# Editing a nanobody against a ferredoxin subunit

The target was the ferredoxin subunit of a non-heme iron oxygenase from Anaerolineae, possibly a single domain of it. The site covered several strands and an acidic turn, with both hydrophobic and charged side chains on offer.

Target sequence: MAKQFVTFCNVDEIAPGQREVFDLDRLSVLVLNVEGQFFAVENMCSHEEYELAEGEVMGCCTLECPKHGATFDMRSGEALTAPAYQPIQVFRTRVVDGELQVELDI

Starting nanobody (VHH): QVQLQESGGGLVQAGGSLRLSCKASGIIFIEYITTWYRQAPGKERELVALINVKARPMTVDSVKGRFTISRDNVQNTVYLEMNNLKPEDTAVYYCNAFNRRTKDEYWGQGTQVTVSS

Computed backbone of the complex, before any changes:
């Protein structure tokens, strides 16, 4: 399957400082608006099967898993602190005609 | 017994419109992520649009602005409104229902859409 952009919502639906979980059949995607910049990440910590939706954002681009405090770079998906050692999946985002699109391999 | 029944396919000229319906029995769509897939001859099945349990529609870019997915909870039916159809949209369209909690998944038998140039 080739990667394709999927329209998730209008950009106004996720205000700065807000986030939304978008459940698809095989994937749950967490989208965050951090001071006008959108990030899209897999809504599952790589250390343990626990959702990232309630995780704290630190600085511009670091997301903390709420269960054990593992942190990830929302730009690259890289695990930044123990106990996670494997990255999470991140997805490209773009805005086209006021709509937020996320690139998925579907 | 669960059944998903697609309808509304057919032959249409390029630029035309069709409305596909997927009616469920044995399940309640509001508990499911409902997805329209399509499969053209010789190609892999591809996602076209879905509507999740929060009633959020999501569509692939190739049909953006042309296709709209919606759900009618009273009729227990999901629709795909297809406008400005192109020959590239020719395919069998399948309705799928998936419950992320239970992992239950159901497929319809498909409905043929043929767009002539």
């Amino acid at each position: 399957m080739a990667k394709q952009f999927v329209t998730f919502c209008n950009v106004d639906e996720i205000a700065p400082g807000q986030r939304e979980v978008f459940d698809l059949d095989r994937l749950s995607v967490l989208v965050l608006n951090v001071e006008g910049q959108f990030f899209a990440v897999e809504n599952m910590c790589s250390h343990e099967e626990y959702e990232l939706a309630e995780g704290e954002v630190m600085g511009c681009c670091t997301l903390e898993c709420p269960k054990h405090g593992a942190t990830f770079d929302m730009r690259s998906g890289e695990a930044l602190t123990a106990p996670a050692y494997q990255p999470i999946q991140v997805f490209r985002t773009r805005v086209v005609d006021g709509e937020l699109q996320v690139e998925l391999d579907i | 017994q669960v059944q998903l029944q697609e309808s509304g396919g057919g032959l249409v000229q390029a630029g035309g419109s069709l409305r596909l319906s997927c009616k469920a029995s044995g399940i309640i769509f509001i508990e499911y992520i409902t997805t329209w897939y399509r499969q053209a001859p010789g190609k892999e099945r591809e996602l076209v649009a879905l509507i999740n349990v929060k009633a959020r529609p999501m569509t692939v870019d190739s049909v953006k602005g042309r296709f709209t997915i919606s759900r009618d909870n009273v009729q227990n039916t999901v629709y795909l409104e297809m406008n400005n159809l192109k020959p590239e949209d020719t395919a069998v369209y399948y309705c799928n229902a998936f419950n992320r909690r239970t992992k239950d998944e159901y497929w319809g038998q498909g409905t043929q859409v043929t767009v002539s140039s």

Residues are numbered sequentially along each chain, not by an antibody scheme. All structures and effects here are computational: a prediction, not an assay, decided each outcome. Every mutant was built on and compared with the best design so far, which I call the working design.

## The CDRs around the acidic turn

T35P rendered the binder far less potent at binding the target, by prediction. The binder's Thr35, in CDR1, had only grazed target Asp25, yet the mutant could not be placed reliably on the target. So faint a contact hardly explains that. Proline lacks a backbone NH and may have disturbed the strand supporting the binding face.

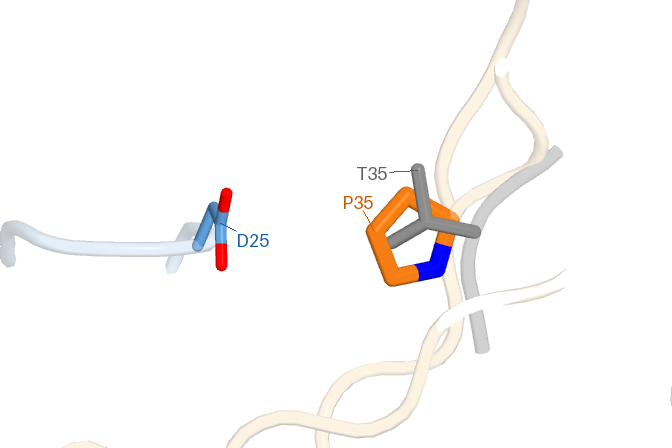
T35P beside target Asp25, with the old side chain gray, the new one orange and target residues blue. In every panel, a dashed line is a polar contact in that particular model; some don't hold up in repeat predictions, and the text doesn't count them.

Modeling suggested that, upon T35I, L50F and N52K together, the binder lost a great deal of affinity. In CDR2, Leu50 had rested against target Leu24, while Asn52 and Thr35 lay at the fringes of target Asp23 and Asp25. No dependable complex emerged. All three replacements were larger, so crowding was plausible, but this mutant could not separate their effects.

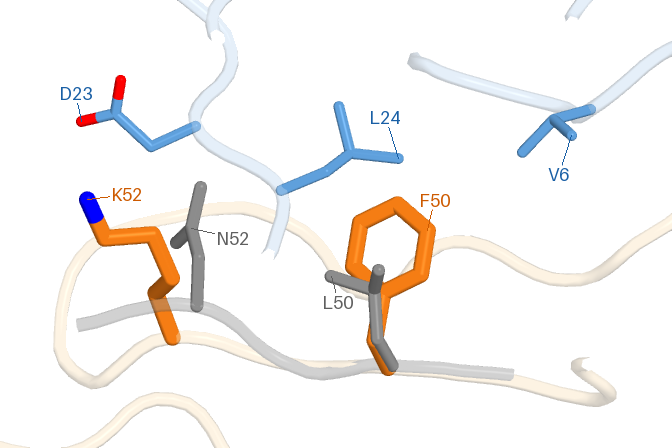
L50F and N52K overlaid on the working design's pose, with target Val6, Asp23 and Leu24.

Edited by I33L and E105D, the binder was expected to bind much less strongly. Its Ile33 in CDR1 had lain across target Asp23, Leu24 and Asp25, and Glu105 in CDR3 had formed a salt bridge with target Arg26, close to the like charge of Asp25. The mutant's binding mode was uncertain. Both edits were conservative, but leucine branches differently and aspartate has less reach, and either could have mattered.

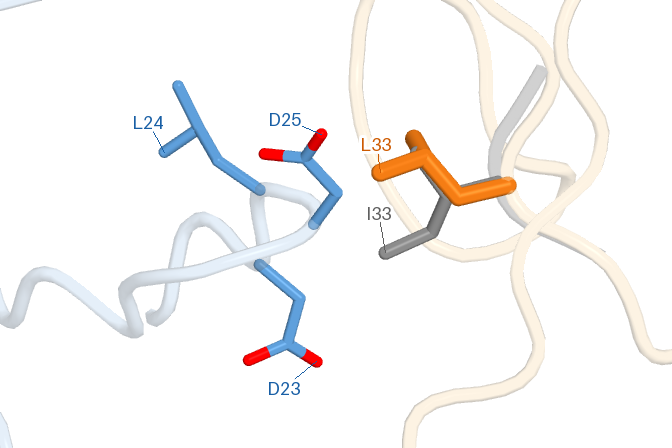
I33L overlaid on the working design's pose, with target Asp23, Leu24 and Asp25.

With L50V, R56D and R100Y, the modeled association deteriorated sharply. The binder's Arg56 in CDR2 had paired with target Glu13 and Glu20 and leaned on Phe22. Its Arg100 in CDR3 had paired with target Asp23 and hydrogen-bonded to the Leu24 backbone. No credible arrangement remained. Stripping positive charge from an acidic site, and adding an aspartate, was a likely cause, though valine also offered target Leu24 less to pack against.

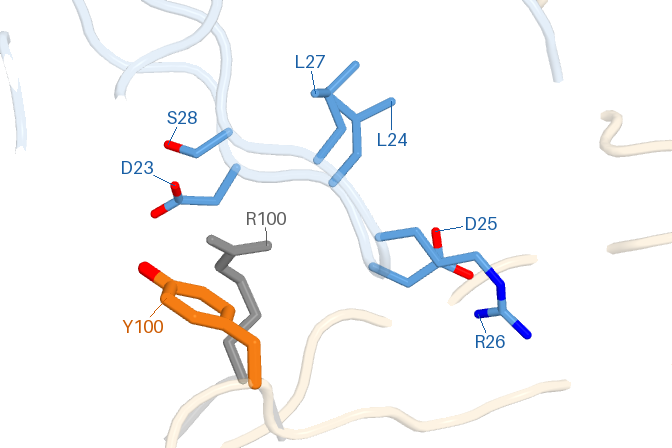
R100Y overlaid on the working design's pose, with the target stretch from Asp23 to Ser28.

For the binder in complex with the target, R100W alone was a strongly affinity-reducing change in the predictions. Tryptophan could not reproduce the arginine's salt bridge to target Asp23, and the mutant found no convincing orientation. I inferred that the turn suited a flexible, charged hydrogen-bond donor better than a broad ring.

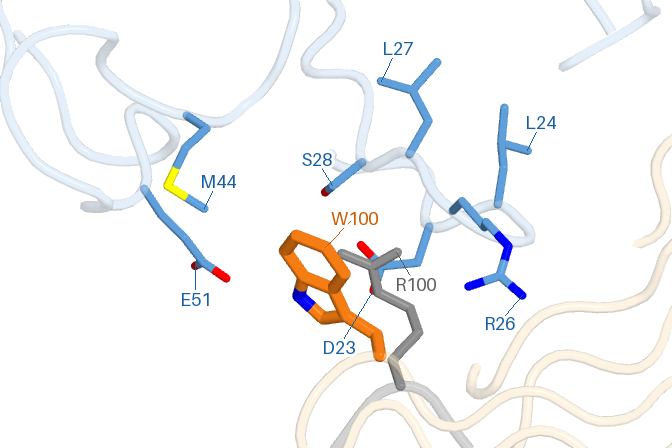
R100W among target Asp23, Leu24, Arg26, Leu27 and Ser28.

## CDR2 and the target's strands

K54V rendered the binder more potent at binding the target, as modeled. Its Lys54 in CDR2 had just brushed target Val21, and the valine made no lasting contact, while framework Lys64 gained packing against target Glu99. Any benefit was probably indirect, perhaps through the shape of the loop. K54V went into the working design.

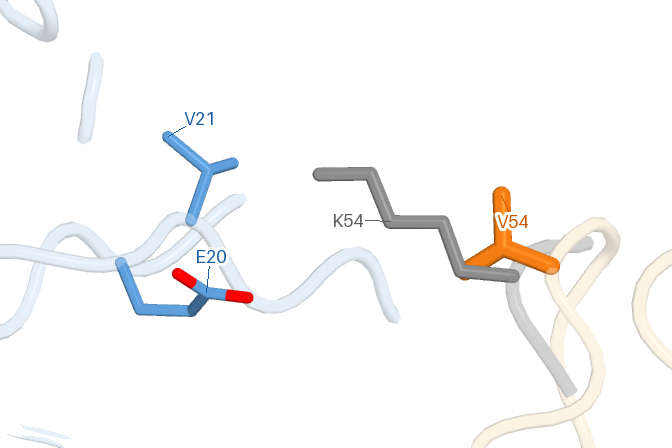
K54V near target Glu20 and Val21.

Modeling suggested that, upon M58L, the binder lost much of its affinity. Its Met58 in CDR2 had nestled against target Phe8, Phe22 and Leu24, whereas the leucine mutant had no well-defined placement. Both side chains are hydrophobic, so shape was the likelier issue: methionine is long, unbranched and able to bend between rings.

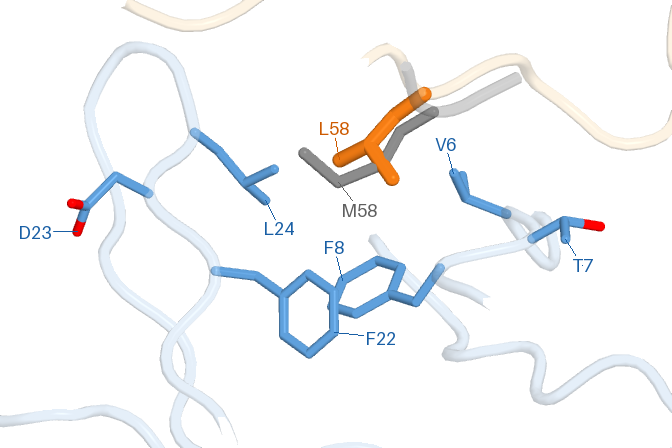
M58L facing target Phe8, Phe22 and Leu24.

Given R56V, N96M and E105R, the binder was predicted to bind far less strongly. Its Arg56 had engaged target Glu13, Glu20, Phe22 and the Phe8 backbone, Glu105 had paired with target Arg26, and Asn96 in CDR3 had no regular partner. The complex became too uncertain to read. Valine could not pair with the glutamates and Arg105 would have faced a like charge, but no edit could be singled out.

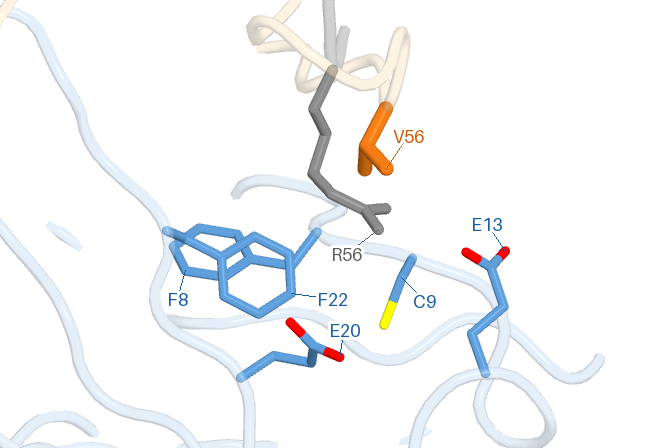
R56V with target Phe8, Glu13, Glu20 and Phe22.

With N52K alone, the predicted association seemed to deteriorate badly. In this working design, the binder's Asn52 hydrogen-bonded to the backbone of target Asp23, and the lysine mutant did not settle into a trustworthy complex. A positive charge near an aspartate looks attractive, but this spot apparently suited a short amide that could meet the backbone. This edit might also have sufficed to spoil the earlier mutant containing it.

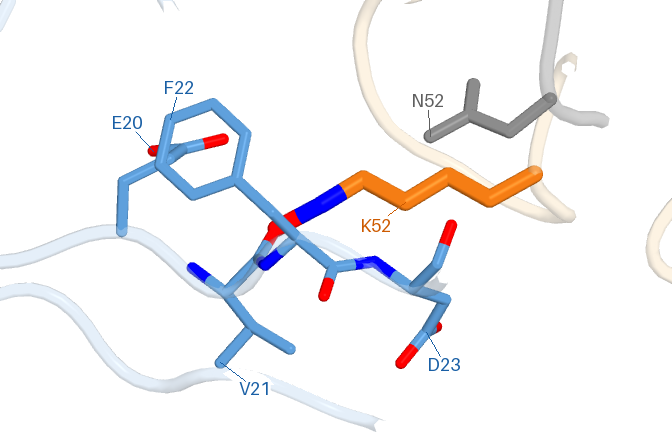
N52K alongside the target stretch from Glu20 to Asp23.

For the modeled complex, T59S with R101E was an affinity-enhancing change. The binder's Ser59 in CDR2 kept the main-chain hydrogen bond that threonine had made with target Thr7, and position 101 in CDR3 had no persistent contact before or after. The contacts therefore did not explain the gain. Both edits were carried forward.

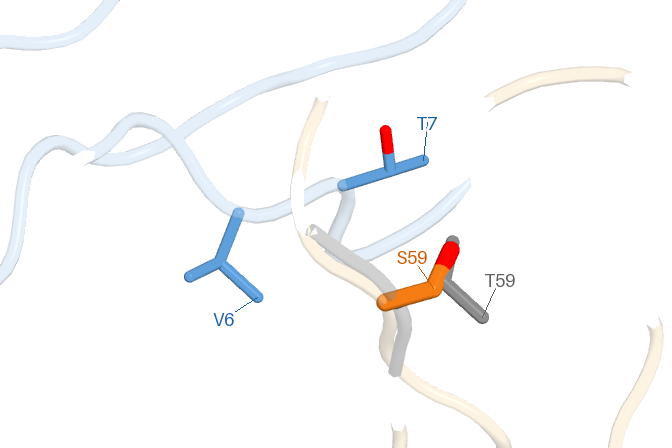
T59S next to target Val6 and Thr7.

## The charged and hydrophobic patches

R56Y, F98R and R100E together rendered the binder far less potent in the predictions. Its Arg56 had paired with target Glu13 and Glu20, and Phe98 in CDR3 had covered target Asp25 and Arg26. Arg100 had bound target Asp23 and the backbone of Leu24, Asp25 and Leu27. No reliable complex was found. Glu100 would have confronted Asp23 with its own charge, one of several possible problems.

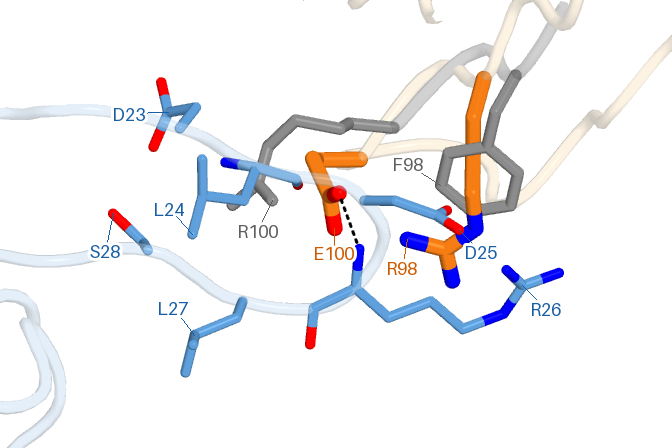
R100E and F98R along the target stretch from Asp23 to Ser28.

Modeling suggested that, upon R56Q and M58L, the binder lost considerable affinity. Its Gln56 still touched target Phe22 but gave up the salt bridges to Glu13 and Glu20. Leu58 contacted target Val6, Phe8 and Leu24 but no longer Phe22, and the binder's Arg100 lost its salt bridge to Asp23. Since M58L had already been costly alone, the glutamine's share was unclear.

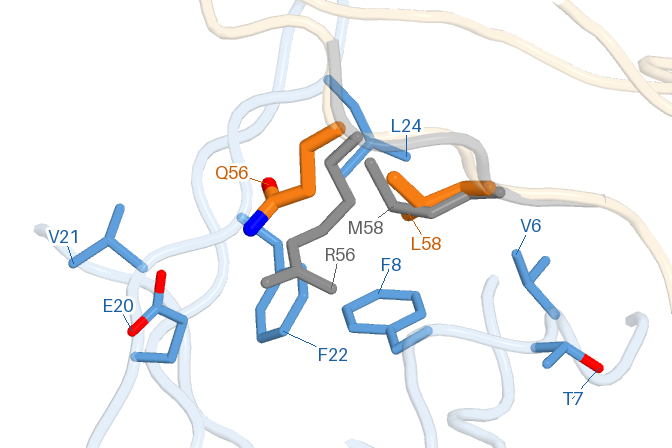
M58L and R56Q with target Val6, Phe8, Glu20, Phe22 and Leu24.

Edited by K103R, the binder was expected to bind about as strongly. Its Lys103 in CDR3 had no consistent partner, and the arginine came near the like charge of target Arg26. That apparently cost little at this peripheral position. The edit was not kept.

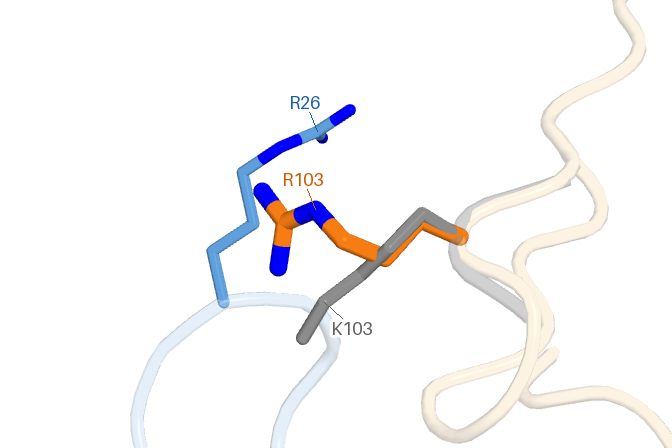
K103R near target Arg26.

## CDR1, CDR2 and the target's backbone

With I33T, P57K and S59P, the computed association seemed to improve. The binder's Ile33 had only packed against target Asp23 and Leu24, whereas Thr33 hydrogen-bonded to the Leu24 backbone while contacting Leu24 and Asp25. Pro59 kept the main-chain bond to target Thr7 and added further hydrogen bonding and packing there. Lys57, like the proline before it, only skimmed the target.

Elsewhere, the binder's Arg56 regained its bond to the target's Phe8 backbone, Val60 met Gln4, and Lys64 met Thr7. A small hydroxyl plausibly suited the polar turn, and proline may have steadied CDR2, but no edit could be credited individually. All three entered the working design.

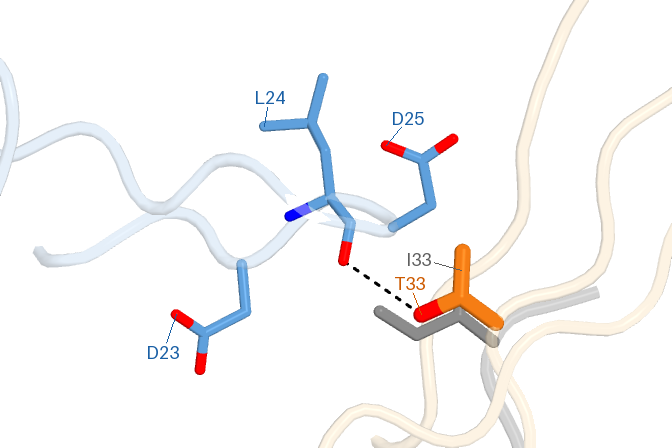
I33T against target Asp23, Leu24 and Asp25.

For the binder in complex with the target, T33R, R56E and F98W amounted to a large predicted reduction in affinity. Its Thr33 had bonded to the target's Leu24 backbone, Arg56 had paired with Glu13 and Glu20, and Phe98 had lain on Asp25 and Arg26. The mutant's position was unresolved. Setting a glutamate among glutamates was an obvious suspect, as was the extra bulk at the turn.

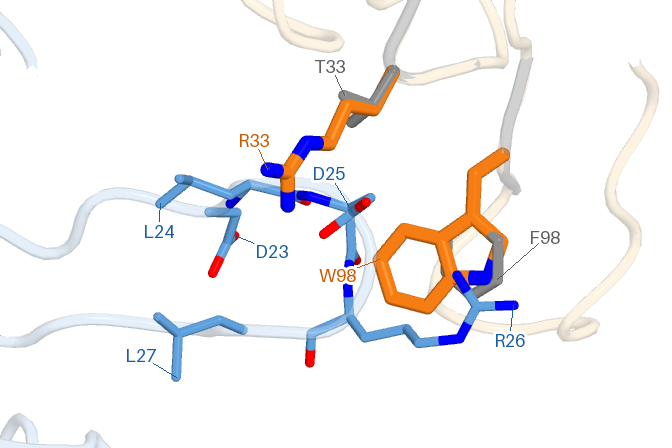
T33R and F98W overlaid on the working design's pose, with the target stretch from Asp23 to Leu27.

## The hydrophobic patch and CDR3

M58L with F98Y rendered the binder much less potent, according to the modeling. Its Tyr98 kept the phenylalanine's contacts with target Asp25 and Arg26, but Leu58 reached only Phe8, losing Phe22 and Leu24. The binder also lost Thr33's bond to the Leu24 backbone, Pro59's additional bonding to Thr7, and Asp61's packing on Gln101. This pointed toward leucine again, without clearing the tyrosine.

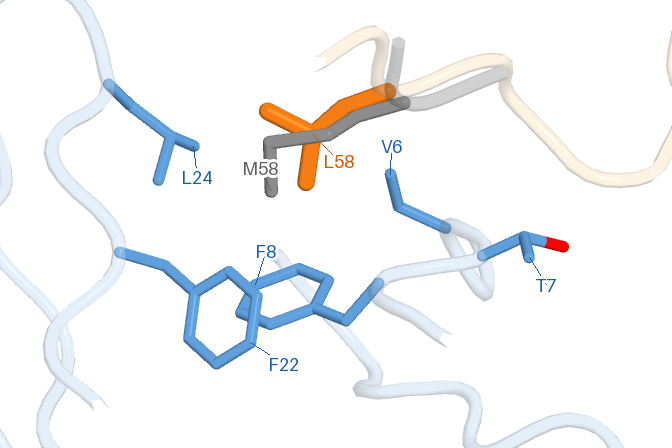
M58L with target Val6, Phe8, Phe22 and Leu24.

Modeling suggested that, upon R100Y alone, the binder lost a large part of its affinity. The arginine had paired with target Asp23 and bonded to the backbone of Asp25 and Leu27. Tyrosine instead lay against target Arg26, Leu27 and Ser28. The binder's Thr33 also lost its bond to Leu24, and Lys64 its salt bridge to Asp97. As with tryptophan, a ring seemed a poor substitute for charge and hydrogen bonding.

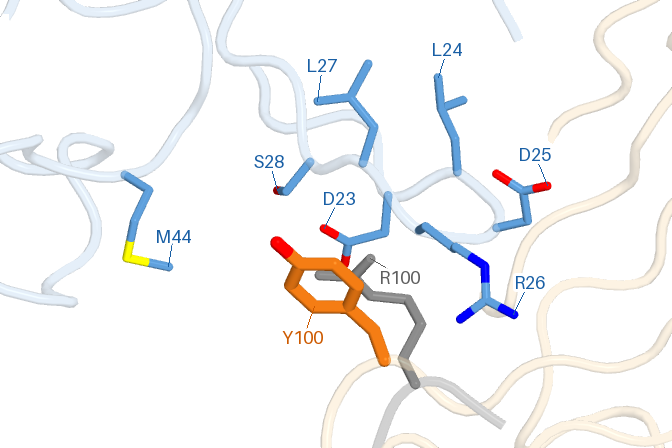
R100Y along the target stretch from Asp23 to Ser28.

## What this target wants from a binder

The best design carried I33T, K54V, P57K, T59P (by way of serine) and R101E. It was predicted to bind far better than the start, with a confidently modeled interface.

Final sequence: QVQLQESGGGLVQAGGSLRLSCKASGIIFIEYTTTWYRQAPGKERELVALINVVARKMPVDSVKGRFTISRDNVQNTVYLEMNNLKPEDTAVYYCNAFNRETKDEYWGQGTQVTVSS

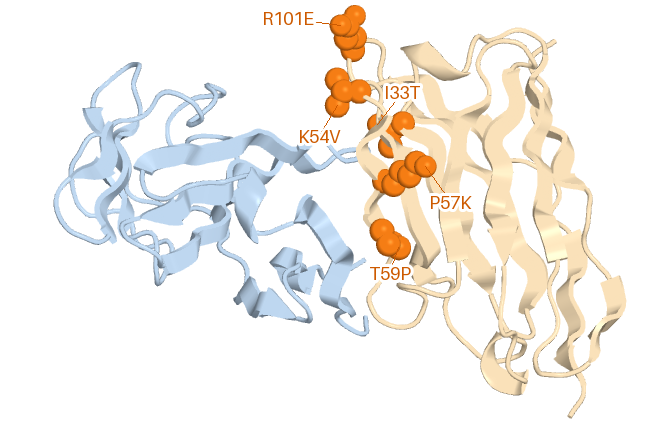
The final complex, with the target pale blue, the binder pale orange and side chains that differ from the start as orange spheres.

The predictions favored keeping three binder residues in particular, each tested by a single edit: Arg100 for target Asp23 and the turn's backbone, flexible Met58 for Phe8, Phe22 and Leu24, and compact, polar Asn52 for the Asp23 backbone. Arg56, facing target Glu13 and Glu20, also looked important, although it was never edited alone.

Around these, the best model had small, polar Thr33 and aromatic Phe98 at the turn, Pro59 against target Thr7, and Glu105 opposite Arg26. The framework contributed untested contacts too, including Tyr37 with target Asp25, Asp61 with Phe5, Arg94 and Gln101, and Lys64 with Asp97 and Glu99.

The predictions disfavored aromatic rings at binder position 100, leucine at 58, lysine at 52 and proline at 35, along with every combination that removed Arg56. They favored preserving that charged and hydrophobic core while varying peripheral positions and those that met the target's backbone with room to adjust, as 33 and 59 apparently did.